Scientist: The target is chemosensory protein CSP1, with this sequence: MRLIFYSFLIYLAIADERYTTKYDNIDIDAVISTERLLQNYIKCLLDLVVCTEEGSELKKNMPDAIQNDCSKCSDKQKEGSDKLILYLINNKPEYWQLLEEKYDPTGENTKKFIEFKRMMTERTAMYATVSK

The starting nanobody, numbered sequentially along its chain, is: QVQLQESGGGLVQPGGSLRLSCIASGRTLDDYIVGWFRQVPGKERTFVSGIRVSIGSTYYVNSVKGRFTISRDRAKNTVYLQMNSLKPEDTAVYYCAALDVETLDYYWGQGTQVTVSS

This is the structural model for those sequences.
């Protein structure tokens, strides 16, 4: 009993290391193009409203996406989070400012993300600047 | 609800300067991000610069960084945009907007025309 219980706890810990893929089919393009839906996700991330199940999963992986290059994410989650972050930085920097205050208060990870994307496309940095 | 009034637009030569003002009434701007947006006819309104009024942190698009400075006067409930080294591409209607940081509702001013022409 004791060894079986210990093995079960280790298995649960391993199983929780990566994020669930249940919500990998979230249409990020639809979120970006629908202001009310985007605002609801932003409010969820800022703890201003009760999150949907999809929003709760996004909120769980957002710190990792910003701070750790989405190390626990599926490929779809990483693509979706990068697209959302880049959209906010370039088109909704006022929303990004609020998220940065919560999830990247030093601004160091945002700066690295912007510089990496700028190097990849030269046009990514049009709206990308955070300064005090 | 907050009400915004812009002023300070006009006609200037390339290389010139203008200072835009956004005066708020009804509510203090401390609960807002105040942004300047600009619009060229036939195009969407685009972000230029913003300030989190309560803490003073500022943001700029790359095309204006180093030339434009956003600032606040909390006692006058006013936000300014100092525009230096103006270029013809800066020609637009400039709008002040207040973003409520809790509701994400925007409140807009009426706009002020900036024209940079020789």
């Amino acid at each position: 009993m004791r060894l079986i219980f210990y093995s079960f706890l280790i298995y649960l810990a391993i199983a929780d290391e990566r994020y669930t893929t249940k919500y990998d089919n979230i249409d990020i393009d639809a979120v970006i193009s629908t202001e009310r839906l985007l605002q609801n996700y932003i409010k969820c991330l800022l703890d201003l409203v009760v999150c949907t199940e999809e929003g709760s999963e996004l909120k769980k992986n957002m710190p990792d996406a910003i701070q750790n290059d989405c190390s626990k994410c599926s490929d779809k989650q990483k693509e979706g989070s990068d697209k959302l972050i880049l959209y906010l930085i370039n088109n909704k920097p006022e929303y990004w400012q609020l998220l940065e205050e919560k999830y990247d208060p030093t601004g160091e990870n945002t700066k690295k993300f912007i510089e990496f994307k700028r190097m990849m496309t030269e046009r990514t940095a049009m709206y990308a600047t955070v300064s005090k | 609800q907050v009400q915004l009034q812009e002023s300070g637009g006009g006609l200037v030569q390339p290389g010139g300067s203008l200072r835009l003002s956004c005066i708020a009434s009804g509510r203090t701007l401390d609960d807002y991000i105040v942004g300047w947006f600009r619009q060229v006819p036939g195009k969407e309104r685009t972000f230029v610069s913003g300030i989190r009024v309560s803490i003073g942190s500022t943001y700029y698009v790359n095309s204006v960084k180093g030339r434009f400075t956003i600032s606040r006067d909390r006692a006058k409930n006013t936000v300014y945009l100092q525009m230096n080294s103006l270029k013809p591409e800066d020609t637009a209607v400039y709008y002040c907007a207040a973003l409520d940081v809790e509701t994400l509702d925007y409140y807009w001013g009426q706009g002020t025309q900036v024209t940079v022409s020789s």

Colleague: Every structure and binding effect here is a computer prediction rather than a measurement.

Scientist: The first step puts arginine in place of Tyr59, in the binder's CDR2. The tyrosine rests against the target's Gln97 and hydrogen-bonds to Glu100. What happens?

Colleague: That swap is predicted to be plainly advantageous. Arginine keeps the Gln97 contact and forms a salt bridge with Glu100, while the binder's Arg52 settles against the target's Glu101. Pairing opposite charges may outweigh the cost of also lying against the target's positive Lys132. This design becomes the template, the best so far, on which the next swap is made.

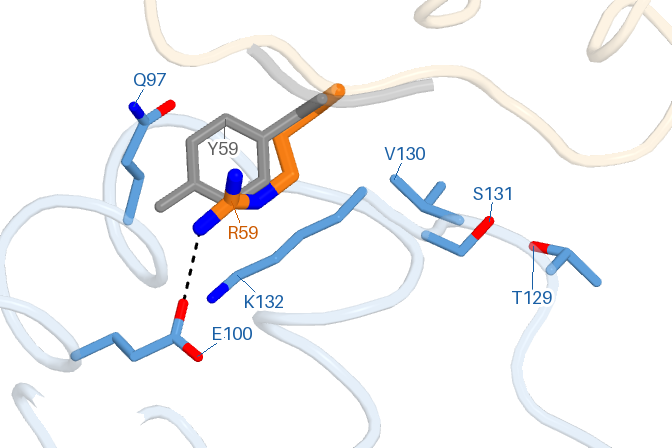
Arginine in place of Tyr59 near the target's Gln97, Glu100 and Lys132, with the old side chain gray, the new one orange and target residues blue. In every panel, a dashed line is a polar contact in that particular model; the text goes by what most predictions agree on, which may be fewer bonds.

Scientist: What about methionine in place of Arg52, the CDR2 residue that lies against Glu101 and forms a salt bridge with it?

Colleague: It is predicted to be severely damaging, and no reliable bound arrangement emerges. Methionine is long and flexible but uncharged, so the likely problem is that Glu101 loses its positive partner. Arg52 stays.

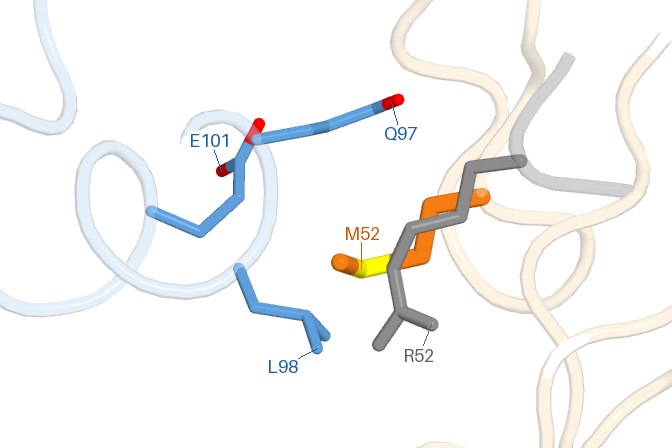
Methionine in place of Arg52, with the target's Gln97, Leu98 and Glu101.

Scientist: In CDR3, Glu102 only grazes the target's Leu48. Suppose we have aspartate in place of Glu102?

Colleague: The swap is predicted to be tolerated, with no real change. The shorter acid brushes Leu48 just as lightly, which suggests that little depends on its reach. The template keeps glutamate.

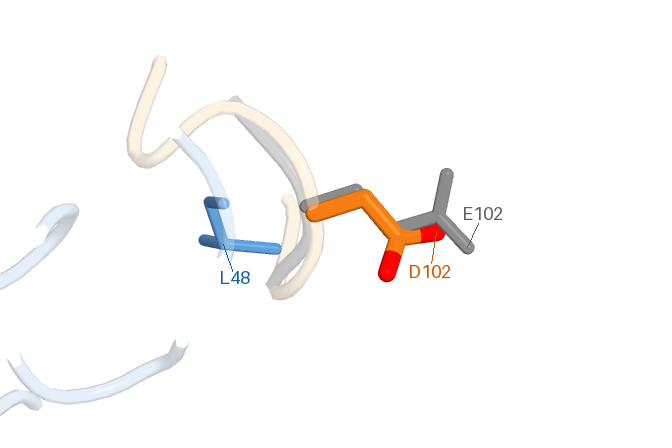
Aspartate in place of Glu102, beside the target's Leu48.

Scientist: Tyr106, also in CDR3, leans on the target's Glu94 and hydrogen-bonds to it. How does phenylalanine in place of Tyr106 fare?

Colleague: Removing that hydroxyl is predicted to be very damaging, leaving the complex without a dependable model. The ring is still there, so I infer that Glu94 needs a polar partner at this position. The swap is dropped.

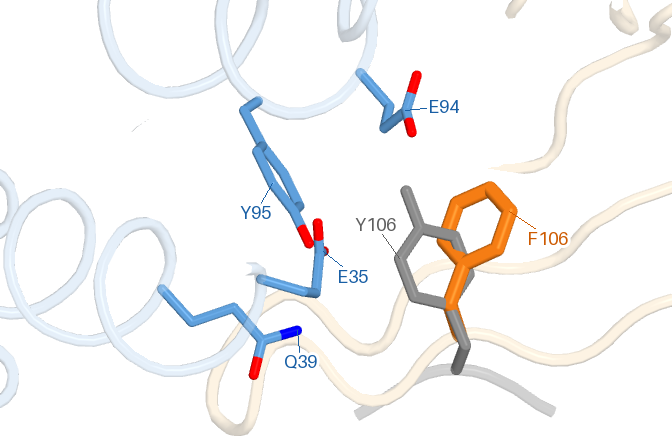
Phenylalanine in place of Tyr106, with the target's Gln39, Glu94 and Tyr95.

Scientist: Back in CDR2, Ser57 makes a hydrogen bond to the target's Gln97. What does tyrosine in place of Ser57 do?

Colleague: It is predicted to be heavily damaging. Tyrosine makes only glancing contact with Gln97. Elsewhere, the binder's framework residue Phe47 loses the target's Val130, and Arg59 parts from Lys132. The ring may be too large for the space, shifting the neighbouring contacts. Serine remains.

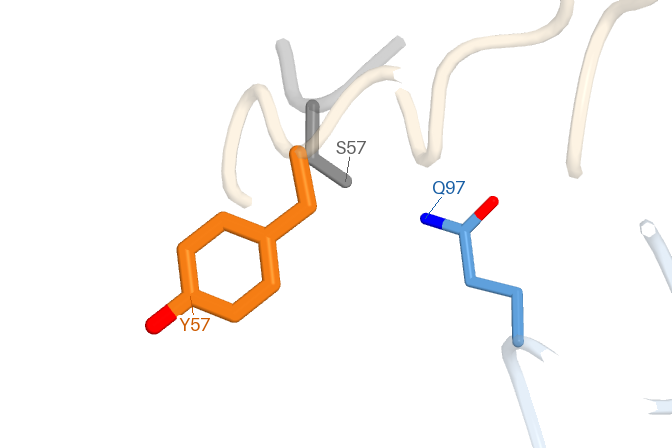
Tyrosine in place of Ser57, next to the target's Gln97.

Scientist: And alanine in place of Tyr106, the residue resting on Glu94 and hydrogen-bonded to it?

Colleague: A severely damaging effect is predicted, with no convincing placement of the nanobody. Alanine can neither cover Glu94 nor donate a side-chain hydrogen bond, which probably leaves that acid unpartnered. The template is unchanged.

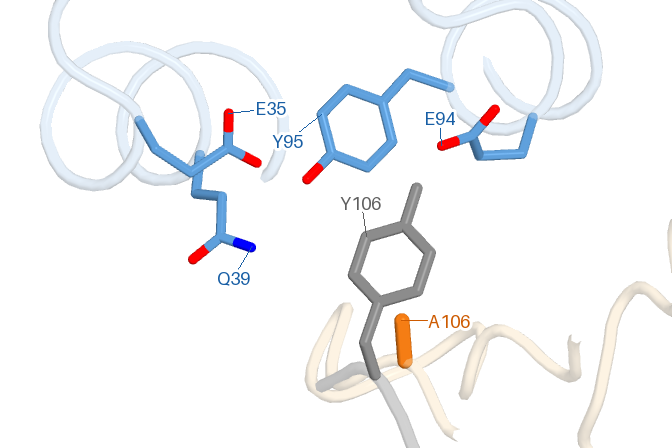
Alanine in place of Tyr106, with the target's Gln39, Glu94 and Tyr95.

Scientist: How about methionine in place of Tyr106, at that same contact with Glu94?

Colleague: This too is predicted to be very damaging, and the binding geometry is again uncertain. Methionine offers bulk and flexibility but no good hydrogen-bond donor. Alongside phenylalanine and alanine, it suggests that nonpolar side chains suit this spot poorly whatever their size. Tyrosine stays for this step.

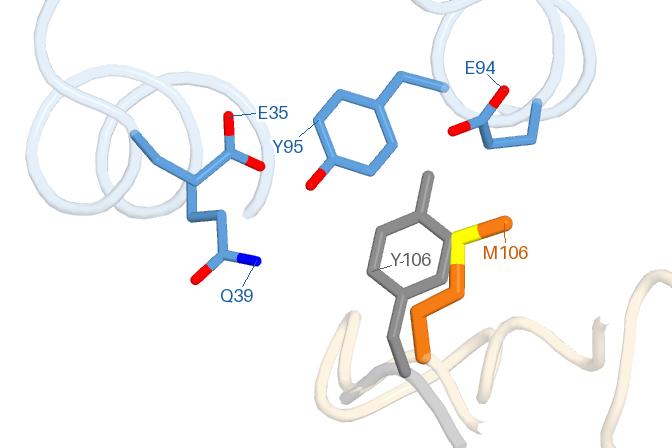
Methionine in place of Tyr106, with the target's Gln39, Glu94 and Tyr95.

Scientist: Ile55 in CDR2 sits just within reach of the target's Glu101. What comes of glutamine in place of Ile55?

Colleague: That is predicted to be tolerated, leaving things much as they were. Glutamine could in principle hydrogen-bond to the acid, but its contact is as faint as isoleucine's. The position seems peripheral, and the swap is not carried forward.

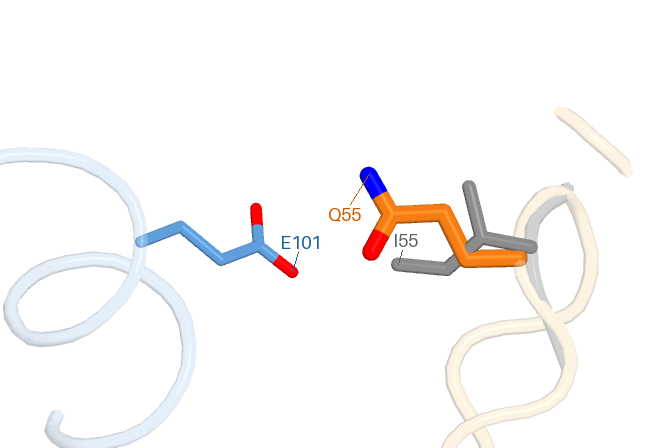
Glutamine in place of Ile55, near the target's Glu101.

Scientist: Next is leucine in place of Ser57, where the serine hydrogen-bonds to Gln97.

Colleague: Leucine is predicted to be strongly damaging. It merely skims Gln97 and Glu101, and the same contacts vanish as with tyrosine: Phe47 with Val130, and Arg59 with Lys132. Since an aromatic and an aliphatic side chain give the same pattern, bulk is a plausible cause, though both also give up the hydrogen bond. Serine is kept.

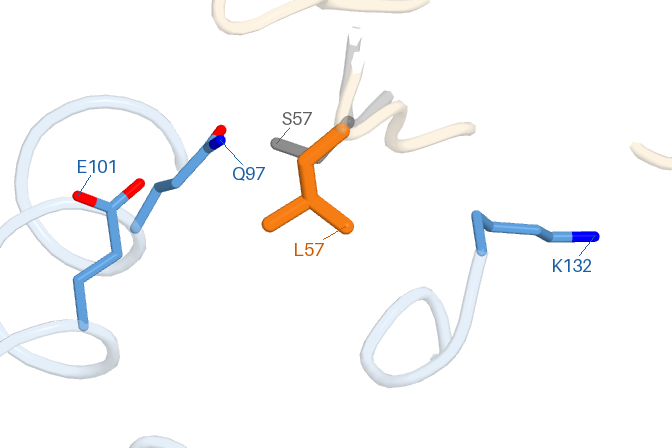
Leucine in place of Ser57, with the target's Gln97, Glu101 and Lys132.

Scientist: Arg59 touches Gln97 and Lys132 and pairs with Glu100. What if we have glycine in place of Arg59?

Colleague: The prediction is that it is severely damaging, with no trustworthy complex to inspect. Glycine removes the entire side chain and makes the backbone more flexible. Either could unsettle this part of CDR2, so the loss can't be pinned on charge alone. The template holds.

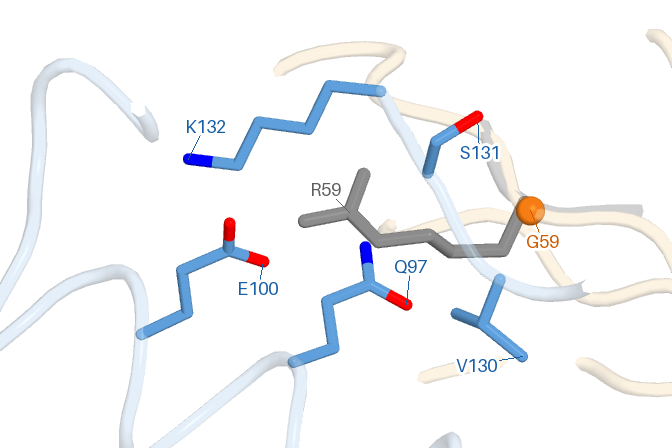
Glycine in place of Arg59, with the target's Gln97, Glu100 and Lys132.

Scientist: Val101 in the binder's CDR3 makes a hydrophobic contact with the target's Leu98. How does tryptophan in place of Val101 turn out?

Colleague: It is predicted to be highly damaging. Tryptophan still lies against Leu98, so the contacts don't explain the result. Perhaps the large ring strains the loop while reaching nothing new. Valine stays.

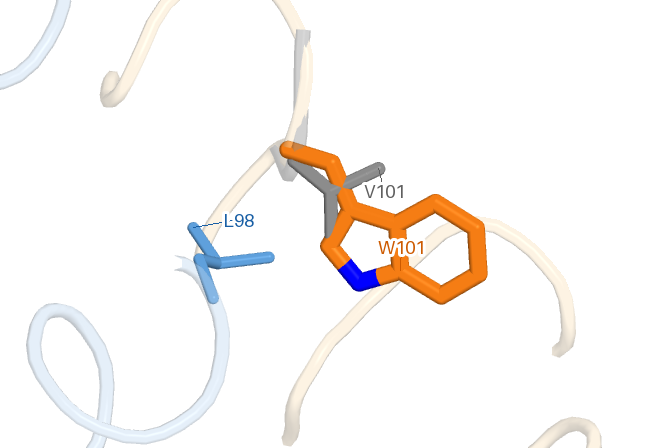
Tryptophan in place of Val101, beside the target's Leu98.

Scientist: Leu104, further along CDR3, nestles against the target's Ile42 and Lys43, with a backbone hydrogen bond to Gln39. What about tyrosine in place of Leu104?

Colleague: That swap is predicted to be severely damaging, and the nanobody finds no well-defined position. Leucine seems to fit closely against this helix. A longer, rigid ring with a polar tip may push the loop away and take the backbone bond with it. Leucine is retained.

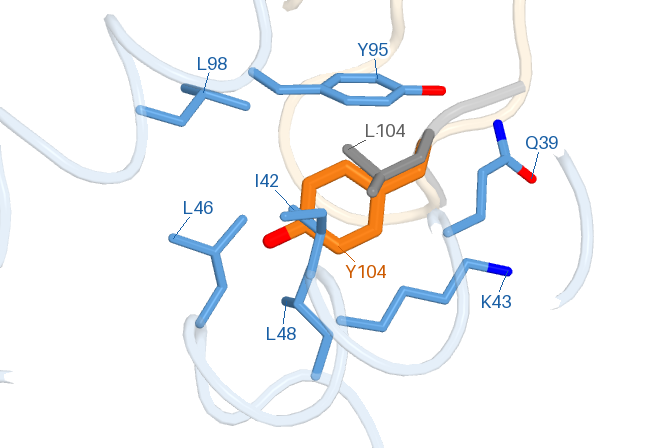
Tyrosine in place of Leu104, overlaid on the template's bound structure, with the target's Gln39, Ile42, Lys43 and Tyr95.

Scientist: Now arginine in place of Tyr106, which still lies on Glu94 and hydrogen-bonds to it. What is the outcome?

Colleague: Arginine is predicted to be clearly advantageous. It forms a salt bridge with Glu94, although it comes near the target's positive Lys92. The binder's framework Phe37 now meets Glu94, Leu104 reaches the target's Tyr95, and Ser57 gains a hydrogen bond to Glu101. Arg52 lies less snugly against Glu101 but keeps its salt bridge.

Tyrosine and arginine can both donate a hydrogen bond to Glu94, which phenylalanine, alanine and methionine cannot. That is probably what the position needs, with positive charge as a bonus. This is the new template, carrying Arg59 and Arg106.

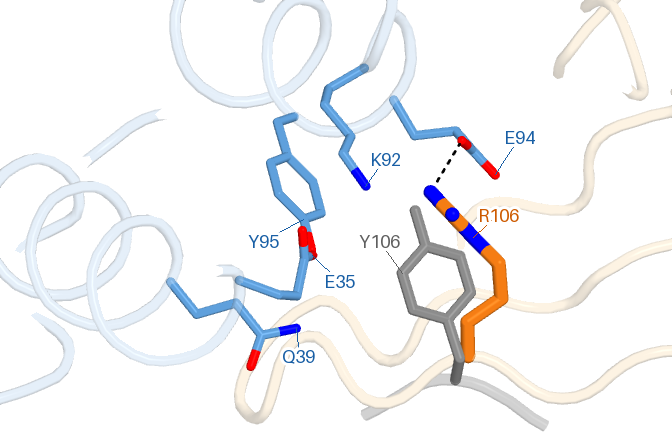
Arginine in place of Tyr106, with the target's Lys92, Glu94 and Tyr95.

Scientist: On that template, Arg59 contacts Gln97 and Lys132 and bridges to Glu100. What does threonine in place of Arg59 do?

Colleague: It is predicted to be tolerated, with about the same result. Threonine loses the salt bridge and only brushes the target's Pro93 and Gln97. Ser57 lets go of Glu101, but Arg52 draws closer to both Leu98 and Glu101, which may compensate. So the bridge to Glu100 appears dispensable, at least with Arg106 present. Glycine's trouble may have come from having no side chain at all, though it was tried on a different template. Arg59 stays.

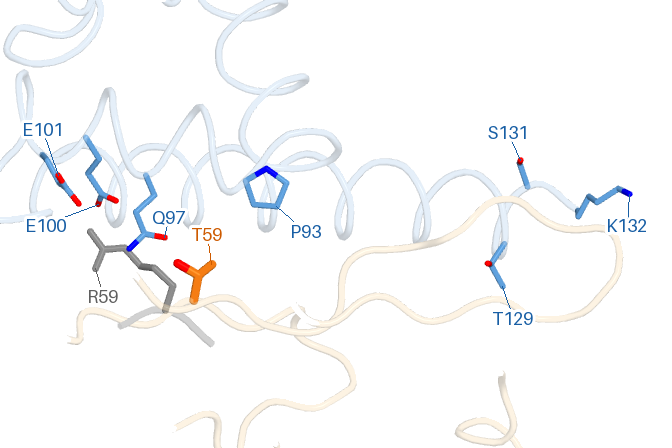
Threonine in place of Arg59, with the target's Pro93, Gln97, Glu100 and Lys132.

Scientist: Its CDR2 neighbour Thr58 has only fleeting contact with the target's Ser131 and Lys132. How about proline in place of Thr58?

Colleague: A plainly advantageous effect is predicted. Proline makes no lasting contact with the target, and Ser57 loses hydrogen bonds to Gln97 and Glu101, so the contacts don't account for the gain. Proline restricts the backbone and might hold CDR2 in a favorable shape, but that is conjecture. Pro58 joins the template.

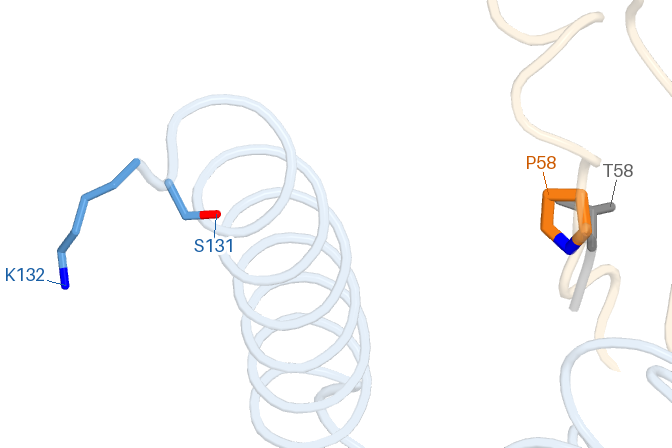
Proline in place of Thr58, near the target's Ser131 and Lys132.

Scientist: Glu102 in CDR3 lightly touches the target's Lys43 and Leu48. What happens with glutamine in place of Glu102?

Colleague: The swap is predicted to be tolerated, making no appreciable difference. Glutamine keeps the same marginal contacts. Neither removing the charge here nor shortening the side chain earlier matters much, so this residue probably contributes little. The template keeps glutamate.

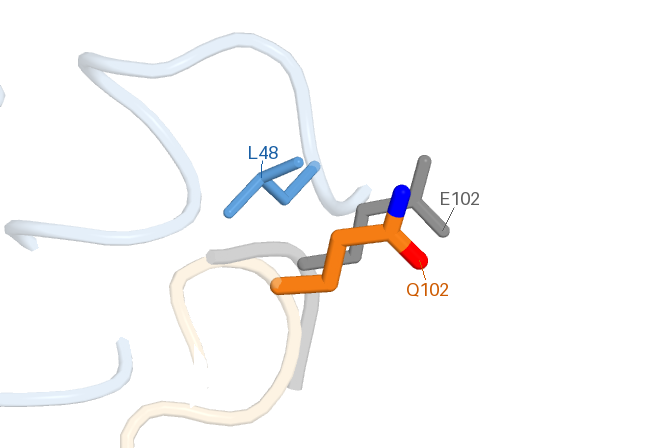
Glutamine in place of Glu102, beside the target's Leu48.

Scientist: Which design comes out best overall?

Colleague: The one with proline in place of Thr58, arginine in place of Tyr59 and arginine in place of Tyr106. It is predicted to be far better than the starting nanobody, and its interface is modelled with confidence. Its sequence is: QVQLQESGGGLVQPGGSLRLSCIASGRTLDDYIVGWFRQVPGKERTFVSGIRVSIGSPRYVNSVKGRFTISRDRAKNTVYLQMNSLKPEDTAVYYCAALDVETLDRYWGQGTQVTVSS

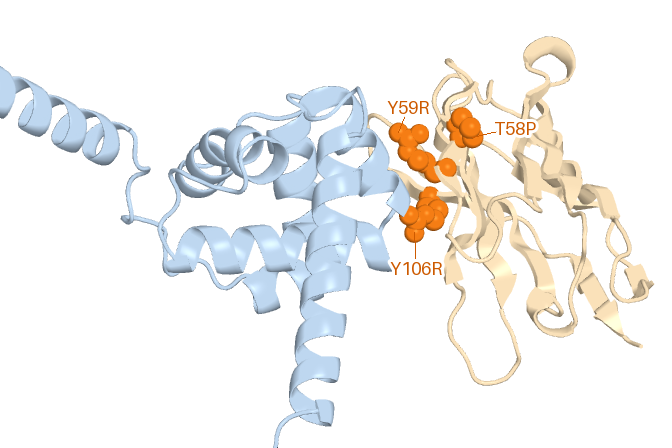
The whole final complex, with the target pale blue, the binder pale orange and the side chains that differ from the start as orange spheres.

Scientist: So what does this target want from a binder?

Colleague: The predictions favor positive or hydrogen-bonding partners for the acids along the target's helix from Pro93 to Glu101. The binder's Arg52 pairs with Glu101, and Arg106 with Glu94. Arg59 pairs with Glu100, although threonine can serve there once Arg106 is present.

Around those pairs, the predictions favor keeping the close-fitting hydrophobic side chains. The binder's Val101 meets Leu98, and Leu104 lies against Gln39, Ile42, Lys43 and Tyr95. Ile33, Phe37, Phe47 and Leu99 also cover the acidic helix, though no step varies them. Backbone hydrogen bonds link the binder's Ser57 to Gln97, Thr103 to Lys43 and Leu104 to Gln39. Small serine is favored at 57 and proline at 58, while binder positions 55 and 102 seem permissive.

What the predictions argue against is a nonpolar side chain at binder position 52 or 106, glycine at 59, and added bulk at 57, 101 or 104.